Mutating an antibody Fv against a winged helix-turn-helix protein

The target is a winged helix-turn-helix domain-containing protein, or possibly one domain of it. The site is largely helical, with neighboring strands and loops, and mixes aromatic and charged side chains.

Target sequence: MPLKPLKRNSQCARLLEYLQAGGSVTSFEAYAKFGITQLAARITELEGRGVVIARAGEENNGARYVRYSMGVEA

Starting Fv: VH: QVQLQQPGAELVKPGASVKLSCKASGYNFNNNFMNWVKQRPGQGLEWIGNILPGEGFIHYNEKFKNKATLTVDTSSSTAYMQLSSLTSDDSAVYYCANSNYLGFYWGQGTLVTVSA VL: DIVMTQAAPSVPVTPGESVSISCRSSKSLSLADGLSLLYWFLQRPGQSPQLLIYRASNRASGVPDRFSGSGSGTAFTLRISRVEAEDVGVYYCLQDLLNPYTFGAGTKLELK

This is the structural model for those sequences.
């Protein structure tokens, strides 16, 4: 199924290209690195457009976090 | 103003460990990456890794994952890097630097000299 | 790893001249909304690096307007108009798109 195009200047487009380049990110990292304040919402929007995004649970200092990534293969 | 205070020098013996400090002020410590960078005398810059203090997530350059350990103390706004199993190859200036999407700002560096 | 290449290891200049310093990356550093994850730093003799340009083209606070950055994708340029003696030092580019973050080898600006 073809992916829906993202607006060029949207946070979703920035996030998608970063993930496609092999990057991974948590919500706090998305804010510090890209100024993205609602990462989970951006991920949901991408998934609604057919993008496959992996989730990994990470734990640090007694708190749980989610790391989002895409595979390195097309 | 962003300020990152590092001790000027550390003299250490081969095989030992050293823990370098970086005291931060003038910005939100928890929401900025703290980076560590190595520079041997007369040479270029090499990124060791970073930590995001609020979450404690650490990213290492694979080259340094068995040499450096990054930690933070958020109550004192201080970042640390421990270097282990020191050899003469570890003699260098080590910088801390804070970064986010709006900038990248350096401490003055700590000269680590590994000498018997 | 993204390789950052600064082809010129040194550039001799006469004060008052304008110069450009080049940095190329082995992969694009630019994202769809025009964000380029590229920095320029100056390290003066005996000093720590100083931020000049972030996001390829944005001048850091306190940096004179004779410094400017341009470029996108895999090719970036730092331009220094009317070089002054205080501009002497080594200029480094850095990418922070992907781990490991990598620097160029540096370009030394020297007065003739």
């Amino acid at each position: 199924m073809p992916l829906k195009p993202l607006k060029r200047n949207s946070q979703c487009a920035r996030l998608l290209e970063y993930l496609q380049a092999g990057g991974s990110v948590t919500s706090f990292e998305a804010y510090a690195k890209f100024g993205i304040t609602q990462l989970a919402a951006r991920i949901t929007e991408l998934e609604g457009r057919g993008v496959v995004i992996a989730r990994a649970g990470e734990e640090n200092n007694g708190a749980r976090y989610v790391r989002y990534s895409m595979g390195v293969e097309a | 103003q962003v300020q990152l205070q590092q001790p000027g020098a550390e003299l250490v013996k081969p095989g030992a460990s050293v823990k370098l400090s970086c005291k931060a002020s003038g910005y939100n410590f928890n929401n900025n990456f703290m980076n560590w960078v190595k520079q041997r005398p007369g040479q270029g810059l090499e990124w060791i890794g970073n930590i995001l203090p609020g979450e404690g997530f650490i990213h290492y350059n694979e080259k340094f994952k068995n040499k450096a350990t990054l930690t933070v103390d958020t109550s004192s706004s201080t970042a640390y890097m421990q270097l282990s199993s020191l050899t003469s190859d570890d003699s260098a200036v080590y910088y801390c630097a804070n970064s986010n999407y709006l900038g990248f700002y350096w401490g003055q560096g700590t000269l680590v000299t590994v000498s018997a | 790893d993204i390789v950052m290449t600064q082809a010129a290891p040194s550039v001799p200049v006469t004060p008052g001249e304008s110069v450009s310093i080049s940095c190329r990356s082995s992969k694009s550093l630019s994202l769809a909304d025009g964000l380029s994850l590229l920095y320029w730093f100056l390290q003066r003799p005996g000093q720590s690096p100083q931020l000049l340009i972030y996001r390829a083209s944005n001048r850091a606070s306190g940096v004179p307007d004779r410094f400017s950055g341009s470029g996108s994708g895999t090719a970036f340029t730092l331009r220094i108009s009317r070089v002054e003696a205080e501009d002497v030092g080594v200029y480094y580019c850095l990418q922070d798109l992907l781990n490991p973050y990598t620097f160029g080898a540096g370009t030394k600006l020297e007065l003739k």

Numbering is sequential along each chain. Binder residues are marked heavy or light, and unmarked residues belong to the target. Initially, the heavy chain covers F28, E29, A32, N60 and Y65, the light chain covers R14, E17 and Y18, and both reach K33 and F34. Structures and outcomes alike are computed, with no assay behind any verdict. Each variant is compared with the parent, meaning the best design so far.

1. In the light A32S variant, predicted recognition of the target is poorer than in the parent. This CDR-L1 alanine rests against A13 and E17, with a backbone hydrogen bond to E17. Serine adds another hydrogen bond to E17 but gives up A13, and light L31 loses Y18. The extra bond apparently does not repay the lost packing.

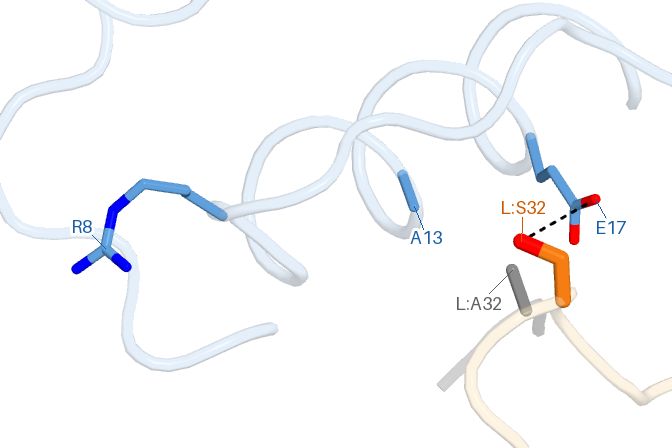
Light A32S, with the old side chain gray, the new one orange and target R8, A13 and E17 blue. Throughout, dashed lines are the polar contacts of just the one model drawn; the description keeps to bonds found in a majority of the models.

2. With heavy N31L/E55D and light A32S, predicted affinity rises. In CDR-H1, leucine packs against F28 and Y31, where asparagine only grazed the target. In CDR-H2, the shorter aspartate keeps glutamate's contacts and hydrogen bonds to T26, although it sits near the like-charged E29. Light S32 makes little contact here. Since it hurts alone, the heavy mutations probably supply the gain, but their shares are unknown. All three carry forward.

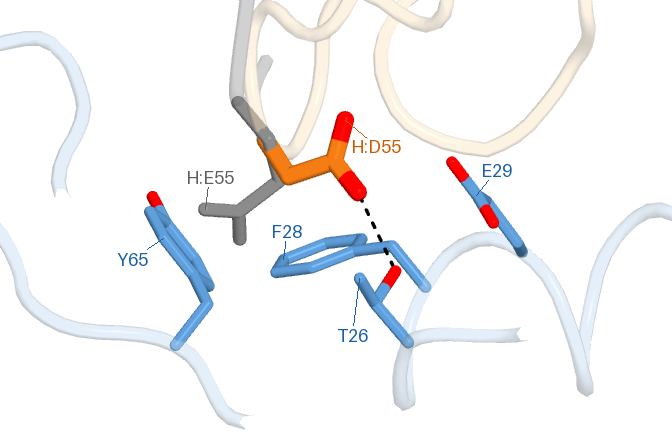
Heavy E55D with target T26, F28, E29 and Y65.

3. Modelling places light L35F above the parent. Both side chains lie against R14 and F34 from CDR-L1, and light L37 now reaches K33. An aromatic ring plausibly offers a broader surface to the target's phenylalanine and the flat, charged end of its arginine. Light R55 also no longer sits close to the like-charged R14. This becomes the parent.

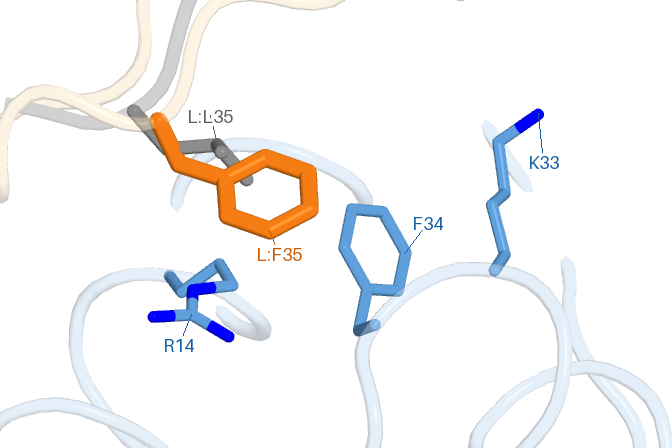
Light L35F with target R14, K33 and F34.

4. With heavy Y101K and light S32N, predicted recognition equals the parent's. The CDR-H3 lysine preserves the backbone-to-backbone hydrogen bond with A32 and the G35 contact, but loses tyrosine's packing against K33 and F34. Asparagine drops the hydrogen bonds that light S32 makes to E17 in this parent. The contacts do not explain why these losses are tolerated. Neither mutation is kept.

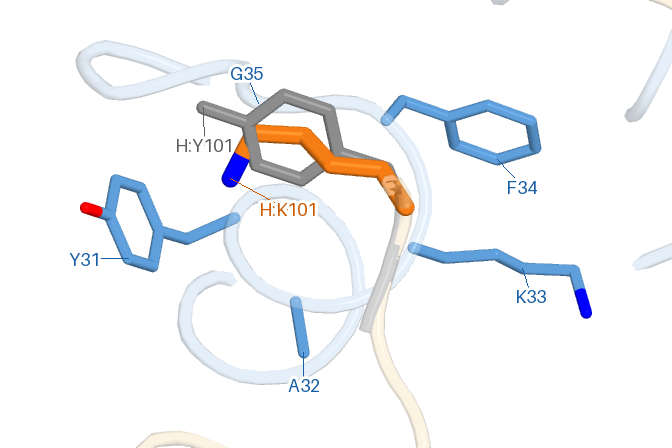
Heavy Y101K beside target residues Y31 through G35.

5. With heavy F33W and light L37I, computed affinity falls. Tryptophan in CDR-H1 meets the same E29, A32 and K33 as phenylalanine, so its bulk finds no new partner. Isoleucine in CDR-L1 only skims F34, whereas leucine sat against both K33 and F34. Branching nearer the backbone may spoil that fit, though either mutation could be responsible.

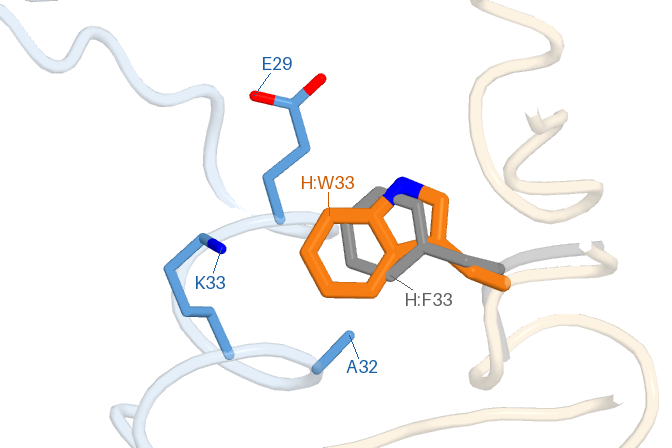
Heavy F33W with target E29, A32 and K33.

6. The prediction for light F35M/L98I puts it far below the parent. Methionine still reaches R14 and F34, but neighboring light L37 loses both K33 and F34. Light position 98, in CDR-L3, makes only marginal contact either way. One reading is that the rigid ring supports the surrounding packing better than a flexible chain, but the two mutations are not separated.

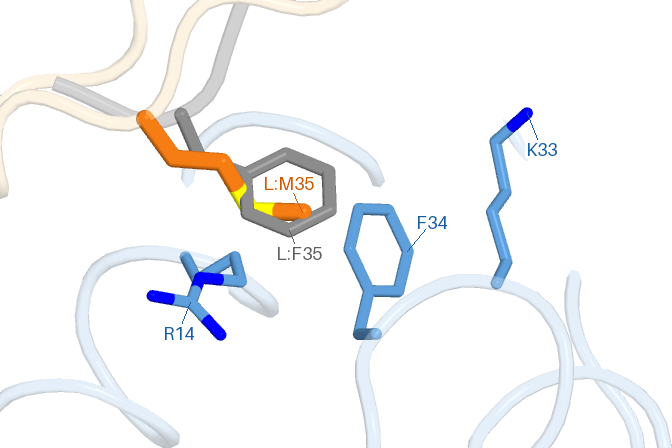
Light F35M with target R14, K33 and F34.

7. In the variant combining heavy D55S/G56N with light L98I, modelled recognition is far poorer. Serine loses aspartate's hydrogen bond to T26 and its contact with F28. Both heavy positions retain backbone hydrogen bonds to N60, but heavy F57 trades E58 and N60 for E29, suggesting that CDR-H2 sits differently. Light I98 stays peripheral, yet it has now appeared in two large losses and cannot be assumed harmless.

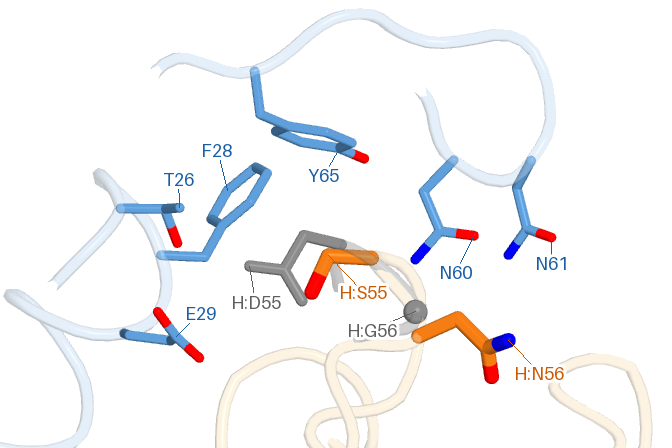
Heavy D55S/G56N with target T26, F28, E29, N60, N61 and Y65.

8. With light L31S, expected affinity stays where it was. The CDR-L1 leucine touches R14, E17 and F34, while the small, polar serine keeps only R14. Elsewhere, light D33 gains contact with S10 and light L97 gains a backbone hydrogen bond to K33, which may compensate. The parent keeps its leucine.

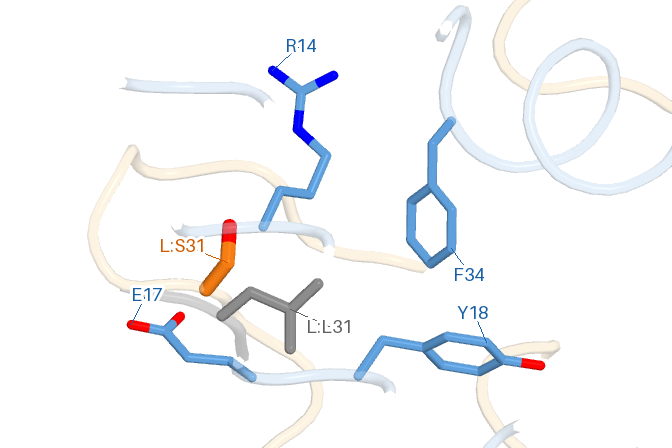
Light L31S with target R14, E17, Y18 and F34.

9. Heavy L52M with light D33R ranks above the parent in the predictions. The CDR-H2 methionine keeps F28 and E29 but releases A32. In CDR-L1, arginine gives up aspartate's salt bridge to R14 and hardly meets the target, while light S32 gains a backbone hydrogen bond to R14. An exposed salt bridge can be worth little because water competes for both charges, but the contacts do not clearly explain the gain. Both mutations carry forward.

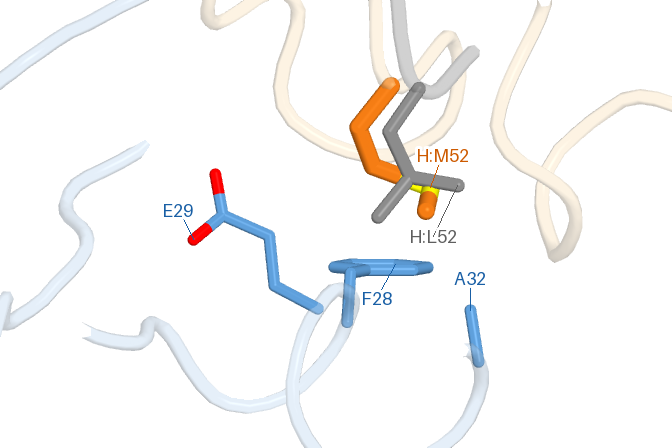
Heavy L52M with target F28, E29 and A32.

10. In the variant with heavy Y101K and light S30G/D96N, predicted recognition is far poorer. No reliable complex emerges, so new contacts cannot be read. In the parent, heavy Y101 lies along K33, F34 and G35, light S30 just brushes E17, and light D96 makes a backbone hydrogen bond to K33. The lysine was tolerated in variant 4, which points tentatively to the light chain.

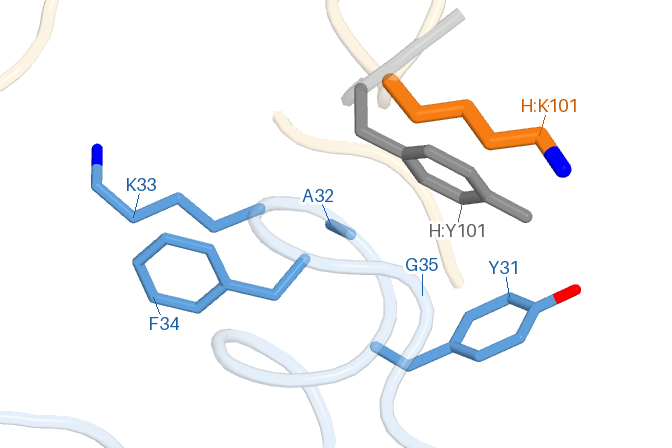
Heavy Y101K laid onto the parent's pose, with target residues Y31 through G35.

11. With light D96N alone, predicted affinity falls sharply, and again the complex cannot be placed with confidence. This CDR-L3 mutation could therefore account for the previous result. Asparagine is nearly the same size and could make the same backbone bond, so the negative charge may be what matters, either by complementing K33 or by holding the loop in shape.

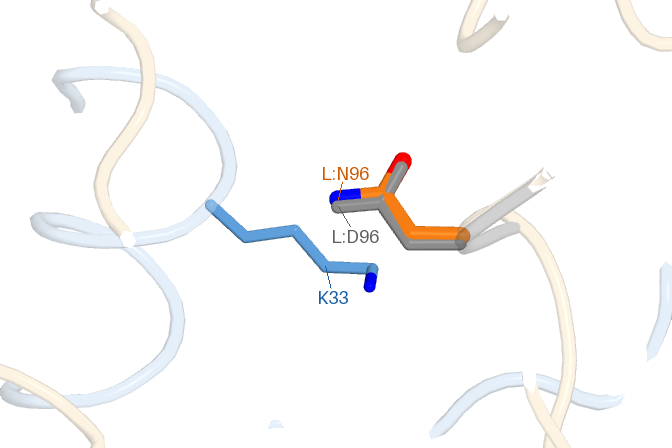
Light D96N laid onto the parent's pose, with target K33.

12. Modelling puts heavy G54R with light F35E below the parent. The CDR-H2 arginine leans on F28, but glycine's backbone hydrogen bond to Y65 disappears and heavy D55 loses F28. Glutamate forms a salt bridge with R14 while abandoning F34, and light L37 loses K33. Both mutations trade away existing contacts, and either may contribute to the drop.

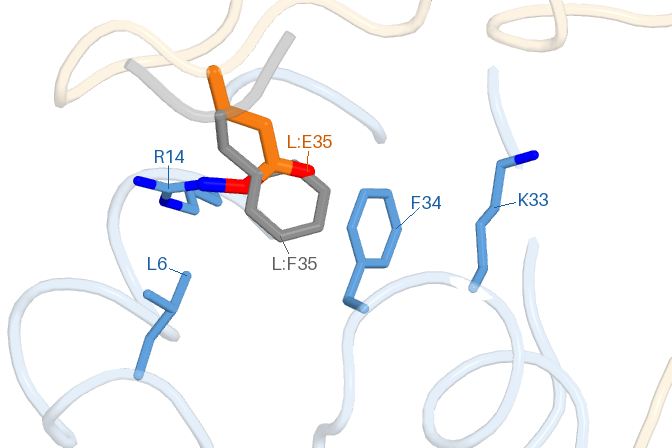
Light F35E with target L6, R14, K33 and F34.

13. For heavy D55N with light S32G/L97A, computed recognition is far poorer than the parent's. Asparagine keeps aspartate's contacts and removes the like-charge pairing with E29. Glycine loses A13 and the backbone bond to R14, while light position 97 remains marginal. Two other hydrogen bonds vanish, from heavy H59 to E29 and from light Y101 to K33. The damage may be partly indirect and cannot be pinned on one mutation.

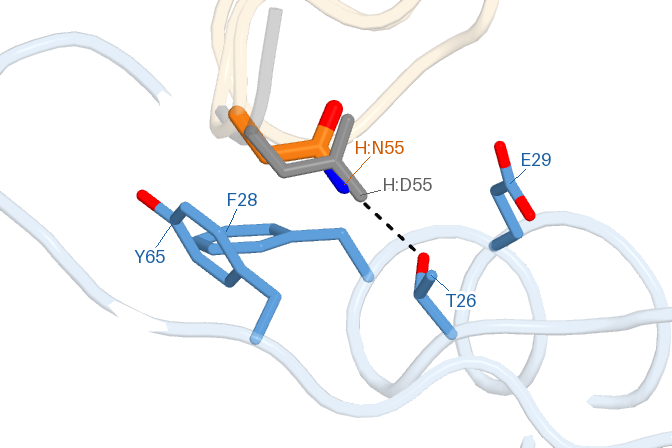
Heavy D55N with target T26, F28, E29 and Y65.

14. With heavy G54Y, modelled affinity falls. Like arginine earlier, tyrosine reaches F28, while the backbone bond to Y65 and the contact between heavy D55 and F28 are lost. Light S32 also loses its bond to R14. Here the position is tested alone, and the added aromatic contact seems worth less than the backbone arrangement that glycine allows.

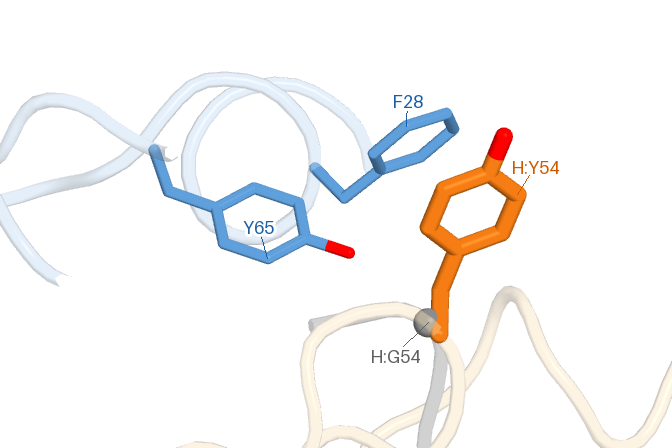
Heavy G54Y with target F28 and Y65.

15. The prediction places heavy M52Y far below the parent. Tyrosine keeps F28 and E29, adds A32 and hydrogen bonds to the F28 backbone. However, heavy L31 comes off F28 and light L37 comes off K33. The stiff, bulky ring may crowd a spot that accommodates leucine or methionine, gaining contacts at other residues' expense.

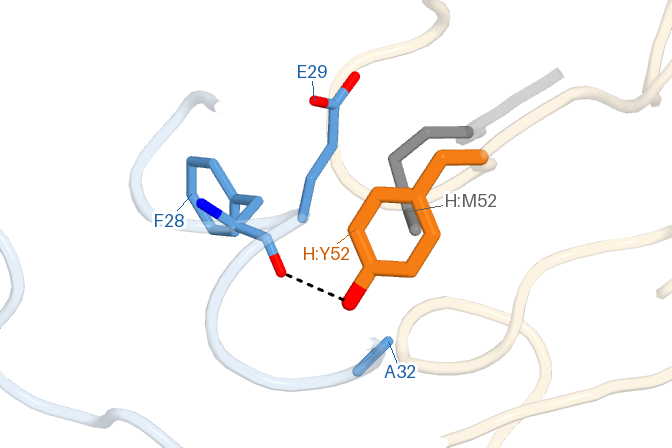
Heavy M52Y with target F28, E29 and A32.

16. In the variant with heavy G54S and light S30N, predicted recognition is poorer. Even serine exchanges the Y65 backbone bond for contact with F28. Light position 30 scarcely reaches E17 either way, though light S32 loses its R14 bond and light L37 loses K33. The light mutation may contribute, but three very different replacements for heavy G54 now lose the same bond, suggesting a need for glycine's backbone freedom.

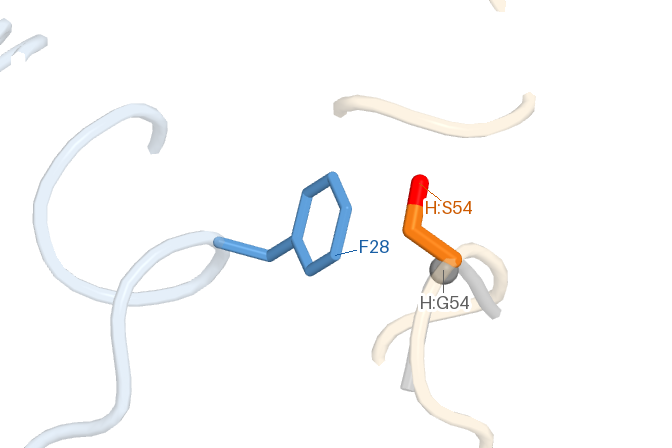
Heavy G54S with target F28.

17. With heavy D55E and light R33D, expected affinity falls. Both restore starting residues. Glutamate keeps aspartate's contacts and adds a hydrogen bond to the F28 backbone, and light D33 recovers the R14 salt bridge. Meanwhile, heavy G56 loses its backbone bond to N60, and light L31 loses Y18 and F34. These neighboring losses may outweigh the added polar contacts, and the parent stands.

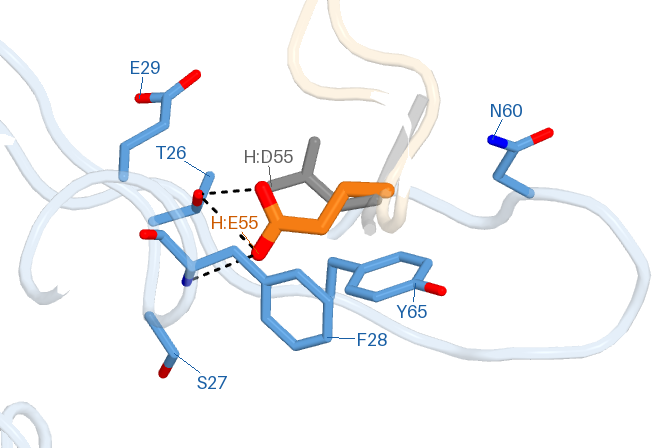
Heavy D55E with target T26, S27, F28, E29, N60 and Y65.

The best design is variant 9, carrying heavy N31L/L52M/E55D and light A32S/D33R/L35F. It is predicted to bind far better than the starting Fv, with a confidently modelled interface.

Final Fv: VH: QVQLQQPGAELVKPGASVKLSCKASGYNFNLNFMNWVKQRPGQGLEWIGNIMPGDGFIHYNEKFKNKATLTVDTSSSTAYMQLSSLTSDDSAVYYCANSNYLGFYWGQGTLVTVSA VL: DIVMTQAAPSVPVTPGESVSISCRSSKSLSLSRGFSLLYWFLQRPGQSPQLLIYRASNRASGVPDRFSGSGSGTAFTLRISRVEAEDVGVYYCLQDLLNPYTFGAGTKLELK

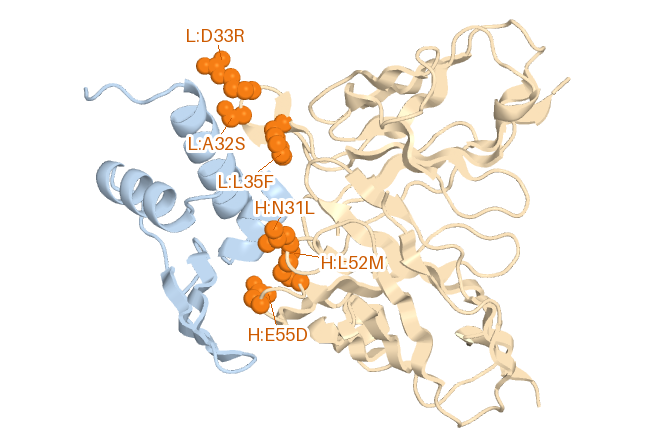
The final complex, with the target pale blue, the binder pale orange and side chains that differ from the start as orange spheres.

For this target, the predictions favor hydrophobic cover over two aromatic patches, with hydrogen bonds around them. Near F28 and Y31, that means leucine at heavy 31, methionine at heavy 52 and a short aspartate at heavy 55 reaching T26, although each arrived alongside other mutations. Heavy G54 and G56 supply backbone bonds to Y65 and N60, heavy F57 covers the adjacent strands, and heavy H59 bonds to E29.

Around R14 and F34, the clearest predicted gain is an aromatic ring at light 35. Nearby K33 is surrounded by heavy F33 and Y101 and by light L37, D96 and Y101. Of these, the acidic light D96 has the strongest case for being left alone. Light 31 and heavy 101 appear more tolerant of change.

The predictions argue against adding a side chain at heavy 54, putting tyrosine at heavy 52 or neutralizing light 96, and less directly against removing the ring at light 35. They also give no reason to chase a salt bridge to R14, or any extra hydrogen bond that costs neighboring residues their packing.